Designing a Helical Minibinder against a DUF1993 Domain Protein

The target is a DUF1993 domain-containing protein from Erythrobacteraceae, and the binder is a minibinder of 73 residues. The structures described here are computed models, and every reported effect on binding comes from a calculated interface score, not from an experiment.

Target sequence: MHTAETLLTTYDNMLGSLDGWLGKAADHGGDALLERRLTDDMFPLSRQVRFCCNLPGETMAGAAGVAYSSSDIDDETLTAARERIAATRALIQGWRKTPFGGDDAAVELSLANGMTFDLDTAGYVRDWALPQFYFHLMTAYAILRTAGVPLGKADYVGYMFRYLRQPPASAS

Starting binder sequence: MTEEERKAQAYADYFAAEGVIEEEKERVVRALEEKGALLAGARATLAYEKLQRDNMEDFVRALGLDPLTVFDQ

This is the structural model for those sequences.
């Protein structure tokens, strides 16, 4: 399995889905939705989106040595959040040309609390980066869904229609 | 119109529109990316993806299904 291609394509597909959800959010509550939380002790939608947009670059920094500076801005409008998604997807396209080290290359994960974890690239992507991304992505989905935005699984994995089997043409 | 005929028409309409959208998306986005205009390419991608989502929802409804539940068991 090509870890980098799978990772970047996963981020790209899911950020496209997230943009679609924010498009529906504009029609079903607008910018006020960015302040909603699932619970008082979880981050608001604006920050869930920020984390989803930061994670591809943080992953490339950790796994491939790419220079990347995470944003610390929670967007105040859905338009700004959707522009952040566009900007992130542009970065992803540029990174498709950047080789990862091999899957066994060492990765050091340091947390703000002082703990450091030693992984390889495959483990870092599988066990940390993708789980973190999906946590924030699904939290964004849940915030929007509980707020009444009409989302279903086709909004989540809508790109699956790319693989829809076309029936044979009728014989006539 | 029979159920089989309705489903066949929904598939035909879906693939006809999807083919047009995908062809134009690929042409426009590739041209932008080849010029190094990656942000413009991403914006175009997002715009075409909205058209693809709209077409998908039309297809699902034409099958008599609800886009919100189409992937449920």
């Amino acid at each position: 399995m090509h870890t980098a291609e799978t990772l970047l394509t996963t981020y790209d597909n899911m950020l496209g889905s997230l943009d679609g959800w924010l498009g529906k959010a504009a029609d079903h509550g607008g910018d006020a939705l960015l302040e909603r939380r699932l619970t008082d002790d979880m981050f608001p939608l604006s920050r869930q989106v920020r984390f989803c947009c930061n994670l591809p670059g943080e992953t490339m920094a950790g796994a491939a040595g790419v220079a990347y500076s995470s944003s610390d801005i929670d967007d105040e409008t859905l338009t700004a959040a959707r522009e952040r998604i566009a900007a992130t997807r542009a970065l992803i396209q540029g990174w498709r040309k950047t080789p990862f080290g091999g899957d066994d290359a060492a990765v050091e994960l340091s947390l703000a609390n002082g703990m450091t974890f030693d992984l390889d690239t495959a483990g870092y992507v599988r066990d940390w980066a993708l789980p973190q991304f999906y946590f924030h992505l699904m939290t964004a989905y849940a915030i929007l869904r509980t707020a009444g935005v009409p989302l279903g699984k086709a909004d989540y994995v809508g790109y699956m229609f790319r693989y829809l089997r076309q029936p044979p043409a009728s014989a006539s | 119109m029979t159920e089989e005929e309705r489903k066949a028409q929904a598939y035909a309409d879906y693939f006809a529109a999807e083919g047009v959208i995908e062809e134009e998306k690929e042409r426009v986005v590739r041209a932008l990316e080849e010029k190094g205009a990656l942000l413009a390419g991403a914006r175009a991608t997002l715009a075409y993806e909205k058209l693809q989502r709209d077409n998908m929802e039309d297809f699902v409804r034409a099958l008599g299904l609800d886009p919100l539940t189409v992937f449920d068991q």

The site on the target combines a greasy patch with a charged rim. Target residues Phe161, Leu164 and Pro167 offer hydrophobic surface, as do the small residues Ala86 and Ala90 on a neighbouring helix. Around them lie target Asp19, Lys24, Glu83, Arg89 and Asp155, which carry charge. The binder meets this surface with two helices and a C-terminal loop. From helix 1, Tyr11, Tyr14 and Phe15 rest on target Leu164. From helix 2, Leu38, Leu39 and Ala42 lie along the target's alanines, Arg43 and Glu49 form salt bridges with target Glu83 and Arg89, and Met56, Phe59 and Val60 reach target Phe161. Leu68 and Phe71 in the loop cover target residues from Pro150 to Phe161. All substitutions below are made in the binder, each time on the working design, meaning the best-ranked version so far.

The first candidate combines p.Leu38Met and p.Phe59Met, both in helix 2. It ranks far lower than the starting design, which remains the working design. Leu38 sits against target Ala90, and Phe59 spans target Phe161 and Leu164. With methionine at both positions, the model no longer settles on a reliable placement of the binder, so there are no new contacts to compare. Losing the aromatic ring at 59 may contribute, but the pair cannot be separated.

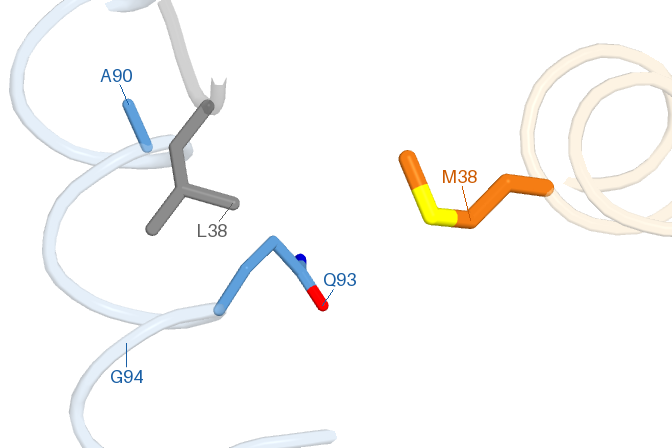
Binder p.Leu38Met near target Ala90, Gln93 and Gly94, with the old side chain gray, the new one orange and the target blue; the variant is laid onto the earlier design's pose. The close-ups each come from a single predicted structure, whose polar contacts are dashed; some don't hold up in repeat predictions, and the text doesn't count them.

The next candidate carries p.Tyr11Trp in helix 1 and p.Leu46Asn in helix 2. It ranks far higher, and both changes enter the working design. Trp11 keeps the contacts of Tyr11 with target Leu164 and Pro167. At 46, leucine had lain against target Asp19, Ala86 and Arg89; asparagine stays against Asp19 and gains a hydrogen bond to Arg89. A polar side chain plausibly suits these two charged neighbours better than a greasy one, although the trial does not show how the gain divides between the two substitutions. Phe15 gives up its contact with target Arg165 along the way.

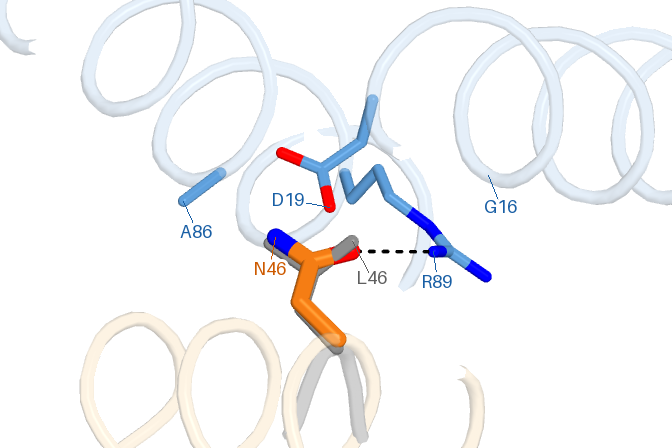
Binder p.Leu46Asn beside target Gly16, Asp19, Ala86 and Arg89.

Position 46 changes again in a candidate with p.Asn46Ile and p.Arg53Phe. It ranks far lower, and the working design keeps Asn46 and Arg53. Isoleucine cannot form the hydrogen bond that Asn46 makes to target Arg89, which may be part of the cost. Arg53 had only an unfavourable neighbour, the like-charged target Arg82, yet replacing it with phenylalanine brings no visible rescue. The binder's position is not predicted with confidence, so the share of each change stays open.

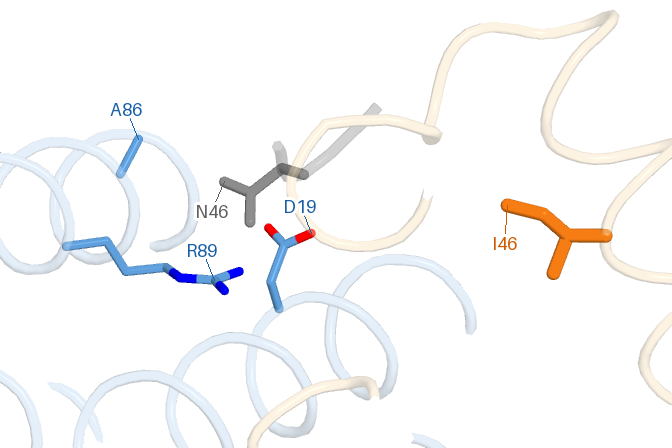
Binder p.Asn46Ile near target Asp19, Ala86 and Arg89, with the variant laid onto the earlier design's pose.

Three hydrophobic positions change together in p.Phe15Gln, p.Leu38Ile and p.Phe59Ala. This candidate ranks far lower and is set aside. In the working design Phe15 covers target Leu164 and Gln166, Leu38 touches Ala90, and Phe59 bridges Phe161 and Leu164. The substitutions remove two aromatic rings from a greasy surface, a likely source of the loss, and no dependable complex is modelled. The result cannot say whether isoleucine alone would be tolerated at 38.

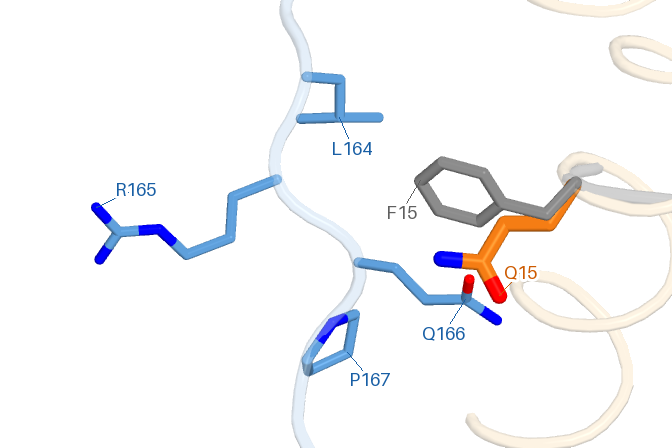
Binder p.Phe15Gln near target Leu164, Arg165, Gln166 and Pro167, with the variant laid onto the earlier design's pose.

A single substitution follows in helix 2, p.Leu39Phe. It ranks level with the working design, which is left unchanged. Leu39 touches target Ala86, Ala87 and Ala90; Phe39 keeps the first two and loses Ala90. Both side chains are hydrophobic, which probably explains why the exchange matters so little.

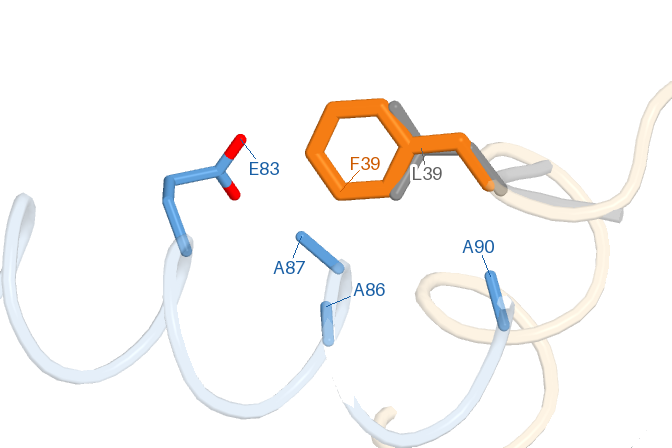
Binder p.Leu39Phe against target Glu83, Ala86, Ala87 and Ala90.

One helical turn further along, p.Ala42Leu is tested alone. It ranks far lower, and Ala42 stays. This small residue lies against target Ala86, Arg89 and Ala90. Leucine is also hydrophobic but considerably larger, so the likely problem is bulk where the two helices run close. The model loses its confident arrangement of the partners, and because nothing else changed, the loss belongs to this substitution.

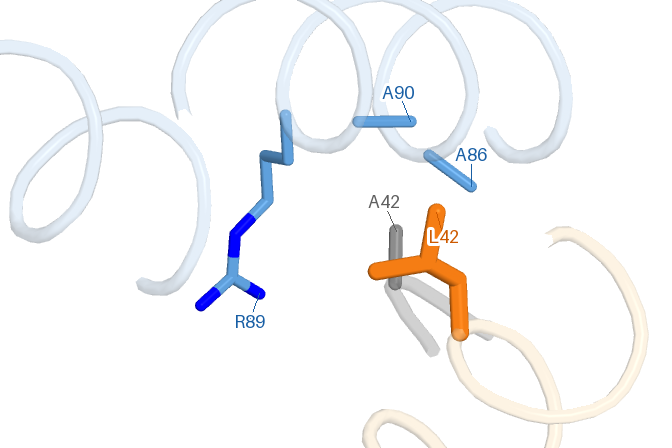
Binder p.Ala42Leu at target Ala86, Arg89 and Ala90.

Three regions are altered at once by p.Trp11Phe, p.Arg43His and p.Phe71Asp. The candidate ranks level, so the working design does not change. Phe11 retains the contacts with target Leu164 and Pro167. His43 exchanges the salt bridge with target Glu83 for a hydrogen bond and also touches Ala86. Asp71 keeps only Lys153 of the four residues that Phe71 covers, losing Ala154, Val157 and Phe161, while Phe15 regains Arg165. An acid beside Lys153 is a reasonable charge match and may offset some of the lost hydrophobic contact, but a level result for three changes could also hide opposing effects.

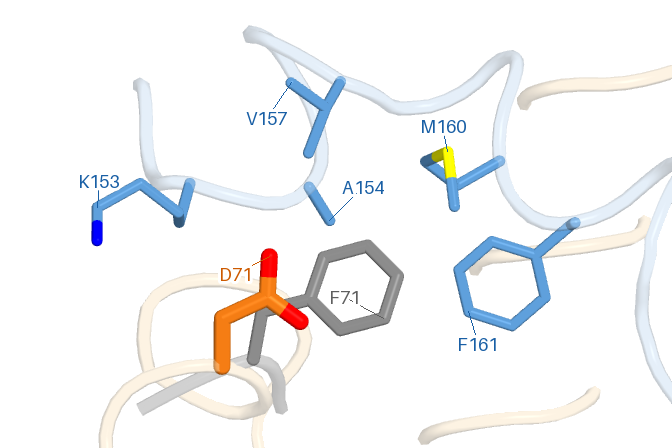
Binder p.Phe71Asp near target Lys153, Ala154, Val157, Met160 and Phe161.

The next candidate joins p.Tyr14Trp, p.Phe15Asn and p.Met56Trp. It ranks far lower and is not carried forward. Tyr14 and Phe15 both lie on target Leu164, and Met56 fills the space beside Ala154 and Phe161. Asparagine is a poor match for the greasy surface under Phe15, and tryptophan is much bulkier than methionine at 56; either could contribute. The modelled pose is too uncertain to decide, and the tryptophan at 14 cannot be judged separately.

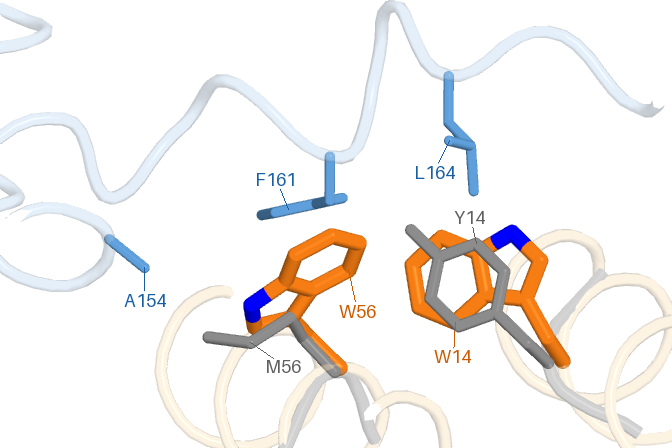
Binder p.Met56Trp and p.Tyr14Trp near target Ala154, Phe161 and Leu164.

Charge enters helix 1 with p.Trp11Arg, accompanied by p.Glu33Ser and p.Arg53Thr. The set ranks far lower, and the working design stands. Trp11 rests on target Leu164 and Pro167, where a charged arginine would be expected to fit less well than an aromatic ring. Glu33 makes only a slight contact with target Gln93, and Arg53 faces Arg82. Again the complex is not placed reliably, so the blame cannot be assigned to one residue.

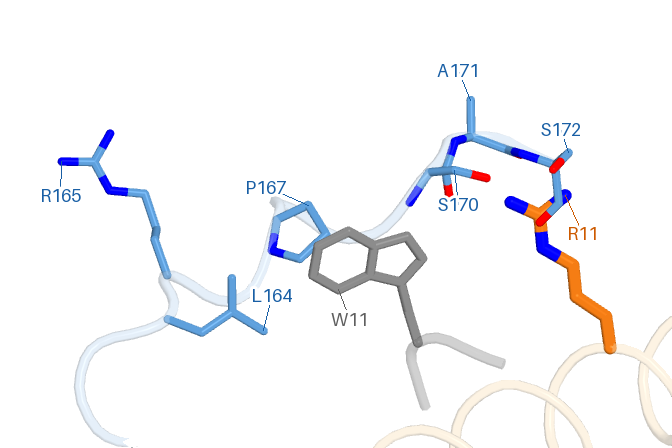
Binder p.Trp11Arg near target Leu164, Arg165, Pro167, Ser170, Ala171 and Ser172, with the variant laid onto the earlier design's pose.

Position 53 is then examined by itself with p.Arg53Glu. It ranks lower, a plain loss, and Arg53 is retained. On paper the change looks attractive: the like-charge approach to target Arg82 disappears, and Glu53 forms a salt bridge with Lys24. However, the new acid also comes near target Asp155, and Met56 loses its contact with Ala154. Repulsion from Asp155 may outweigh the new salt bridge, though the contacts do not show why arginine itself does well here.

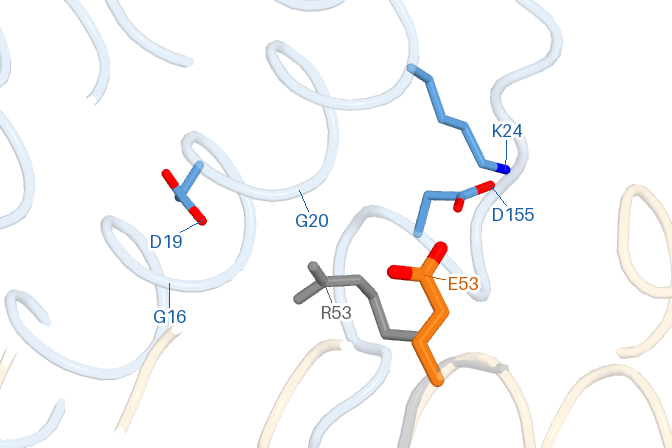
Binder p.Arg53Glu near target Gly16, Asp19, Gly20, Lys24 and Asp155.

Another candidate pairs p.Leu38Asn with p.Val70Ile in the loop. It ranks far lower, and neither change is kept. Asn38 has only a faint touch on target Ala90, where Leu38 had a firm one. Ile70 maintains the same slight contact with Ala154 as Val70. The visible difference therefore lies at 38, where a polar side chain seems poorly matched to alanine, although the two substitutions were not tested apart.

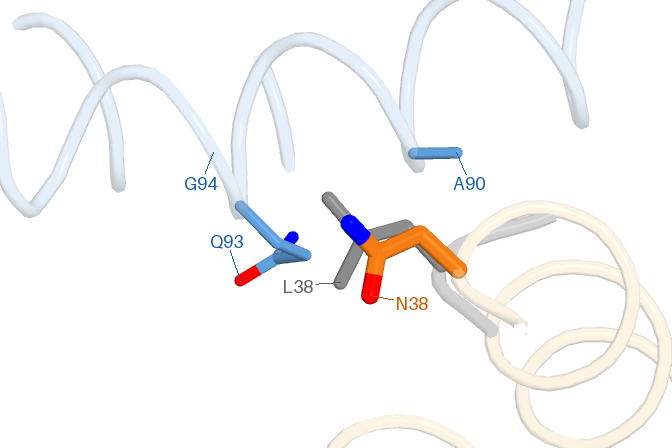
Binder p.Leu38Asn near target Ala90, Gln93 and Gly94.

The charge at 43 is reversed by p.Arg43Glu, tested alone. It ranks level, and the working design keeps arginine. The salt bridge with target Glu83 is gone, leaving a slight contact with Ala86. Placing an acid near another acid would normally seem unwise, so the level result suggests that this salt bridge adds little to the predicted binding.

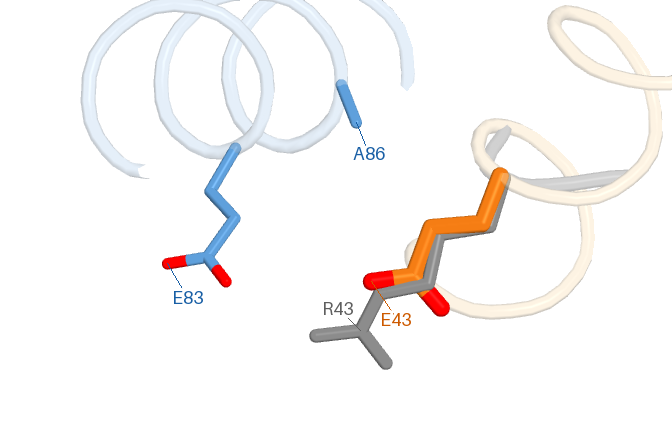
Binder p.Arg43Glu near target Glu83 and Ala86.

A small enlargement follows in helix 2, p.Val60Leu. It ranks higher, and Leu60 joins the working design. Valine and leucine both rest on target Phe161, so the listed contact is the same before and after. The slightly larger hydrophobic side chain may cover the ring better, but the contacts alone do not prove it.

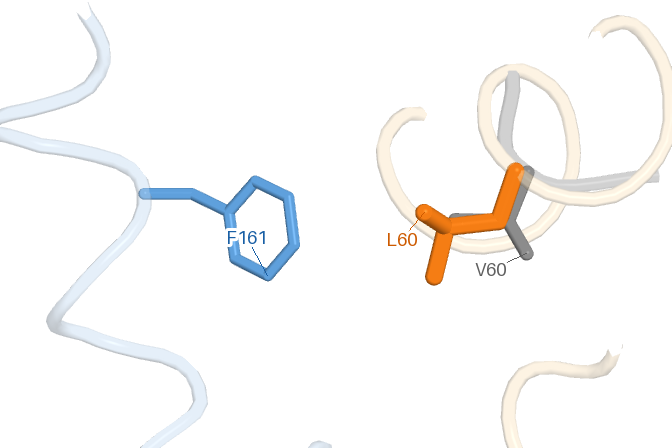
Binder p.Val60Leu against target Phe161.

The next candidate brings together p.Glu18Arg, p.Glu57Tyr and p.Gln73Asp. It ranks higher, and all three are carried forward. Glu18 had no steady partner; Arg18 forms hydrogen bonds to the backbone of target Phe161 and Arg162. Glu57 had a salt bridge with Lys24 but sat near the like-charged Asp155; Tyr57 hydrogen-bonds to both and lies against Asp155. Removing that acid-acid approach is a plausible benefit. Position 73 touches nothing steadily in either form. Elsewhere, Tyr14 gains contact with Phe161 and a hydrogen bond to its backbone, and Met56 reaches Gly158. The gain belongs to the set, not to any one member.

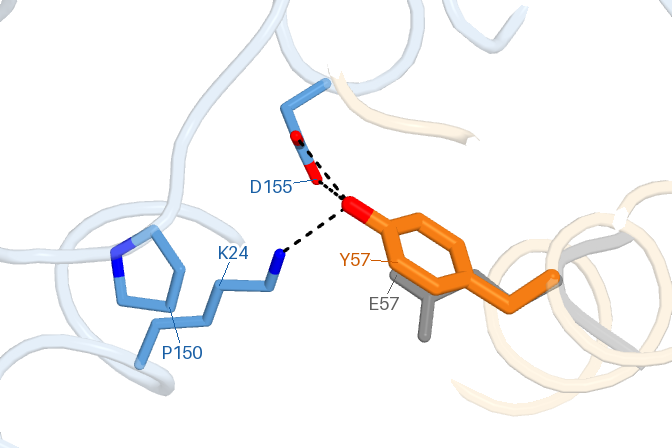
Binder p.Glu57Tyr near target Lys24, Pro150 and Asp155.

Two aromatic residues are replaced by p.Phe59Ser and p.Phe71Arg. This candidate ranks far lower, and the working design keeps both phenylalanines. Phe59 had bridged target Phe161 and Leu164, and Phe71 had covered Lys153, Ala154, Val157 and Phe161; Ser59 and Arg71 hold no steady contact. Met56 also loses Gly158. The loss of hydrophobic cover is the likely cause, and Arg71 also brings a positive charge towards Lys153, but the two contributions remain joined.

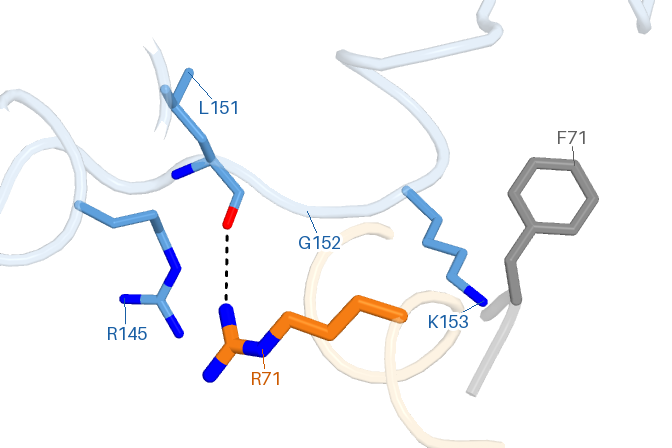
Binder p.Phe71Arg near target Arg145, Leu151, Gly152 and Lys153, with the old binder laid onto the new pose.

The best design overall is therefore the one carrying p.Tyr11Trp, p.Glu18Arg, p.Leu46Asn, p.Glu57Tyr, p.Val60Leu and p.Gln73Asp. It ranks far higher than the starting design, and its interface is modelled with confidence.

Final binder sequence: MTEEERKAQAWADYFAARGVIEEEKERVVRALEEKGALLAGARATNAYEKLQRDNMYDFLRALGLDPLTVFDD

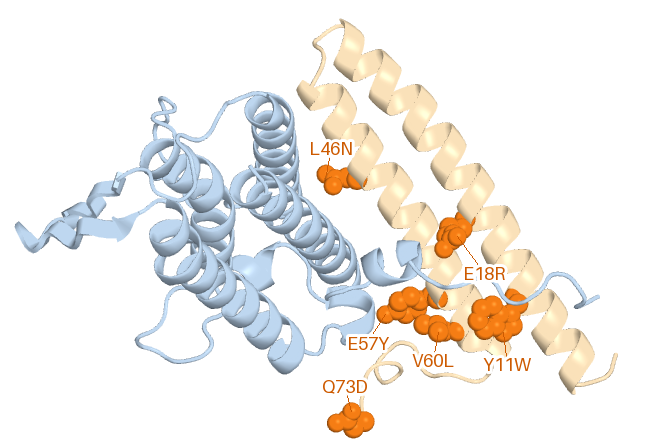
The whole final complex, with the target pale blue, the binder pale orange and the side chains that differ from the start shown as orange spheres.

Taken together, the predictions favor a binder that keeps hydrophobic side chains over target Phe161, Leu164 and Pro167. Aromatic residues serve at 11, 15 and 59: Trp11 and Phe11 both fit in designs that hold up, while every polar or smaller replacement tried at 15 or 59 belongs to a candidate that ranks far lower, always with other changes. Leucine is favored at 60. Beside the target's alanines, position 42 needs to stay small, position 39 accepts leucine or phenylalanine, and leucine is the safest choice at 38. Near target Asp19 and Arg89, asparagine at 46 looks better than leucine or isoleucine, though each comparison included a second change. Tyrosine at 57 and arginine at 18 appear in a gain they share. Arginine is best kept at 53, for reasons the contacts leave unclear, whereas 43 tolerates arginine or glutamate. At 71, phenylalanine is the cautious choice: aspartate held level in company, and arginine appeared only in a heavy loss. The main things to avoid are added bulk at 42, polar groups on the greasy patch, and new acids close to Asp155.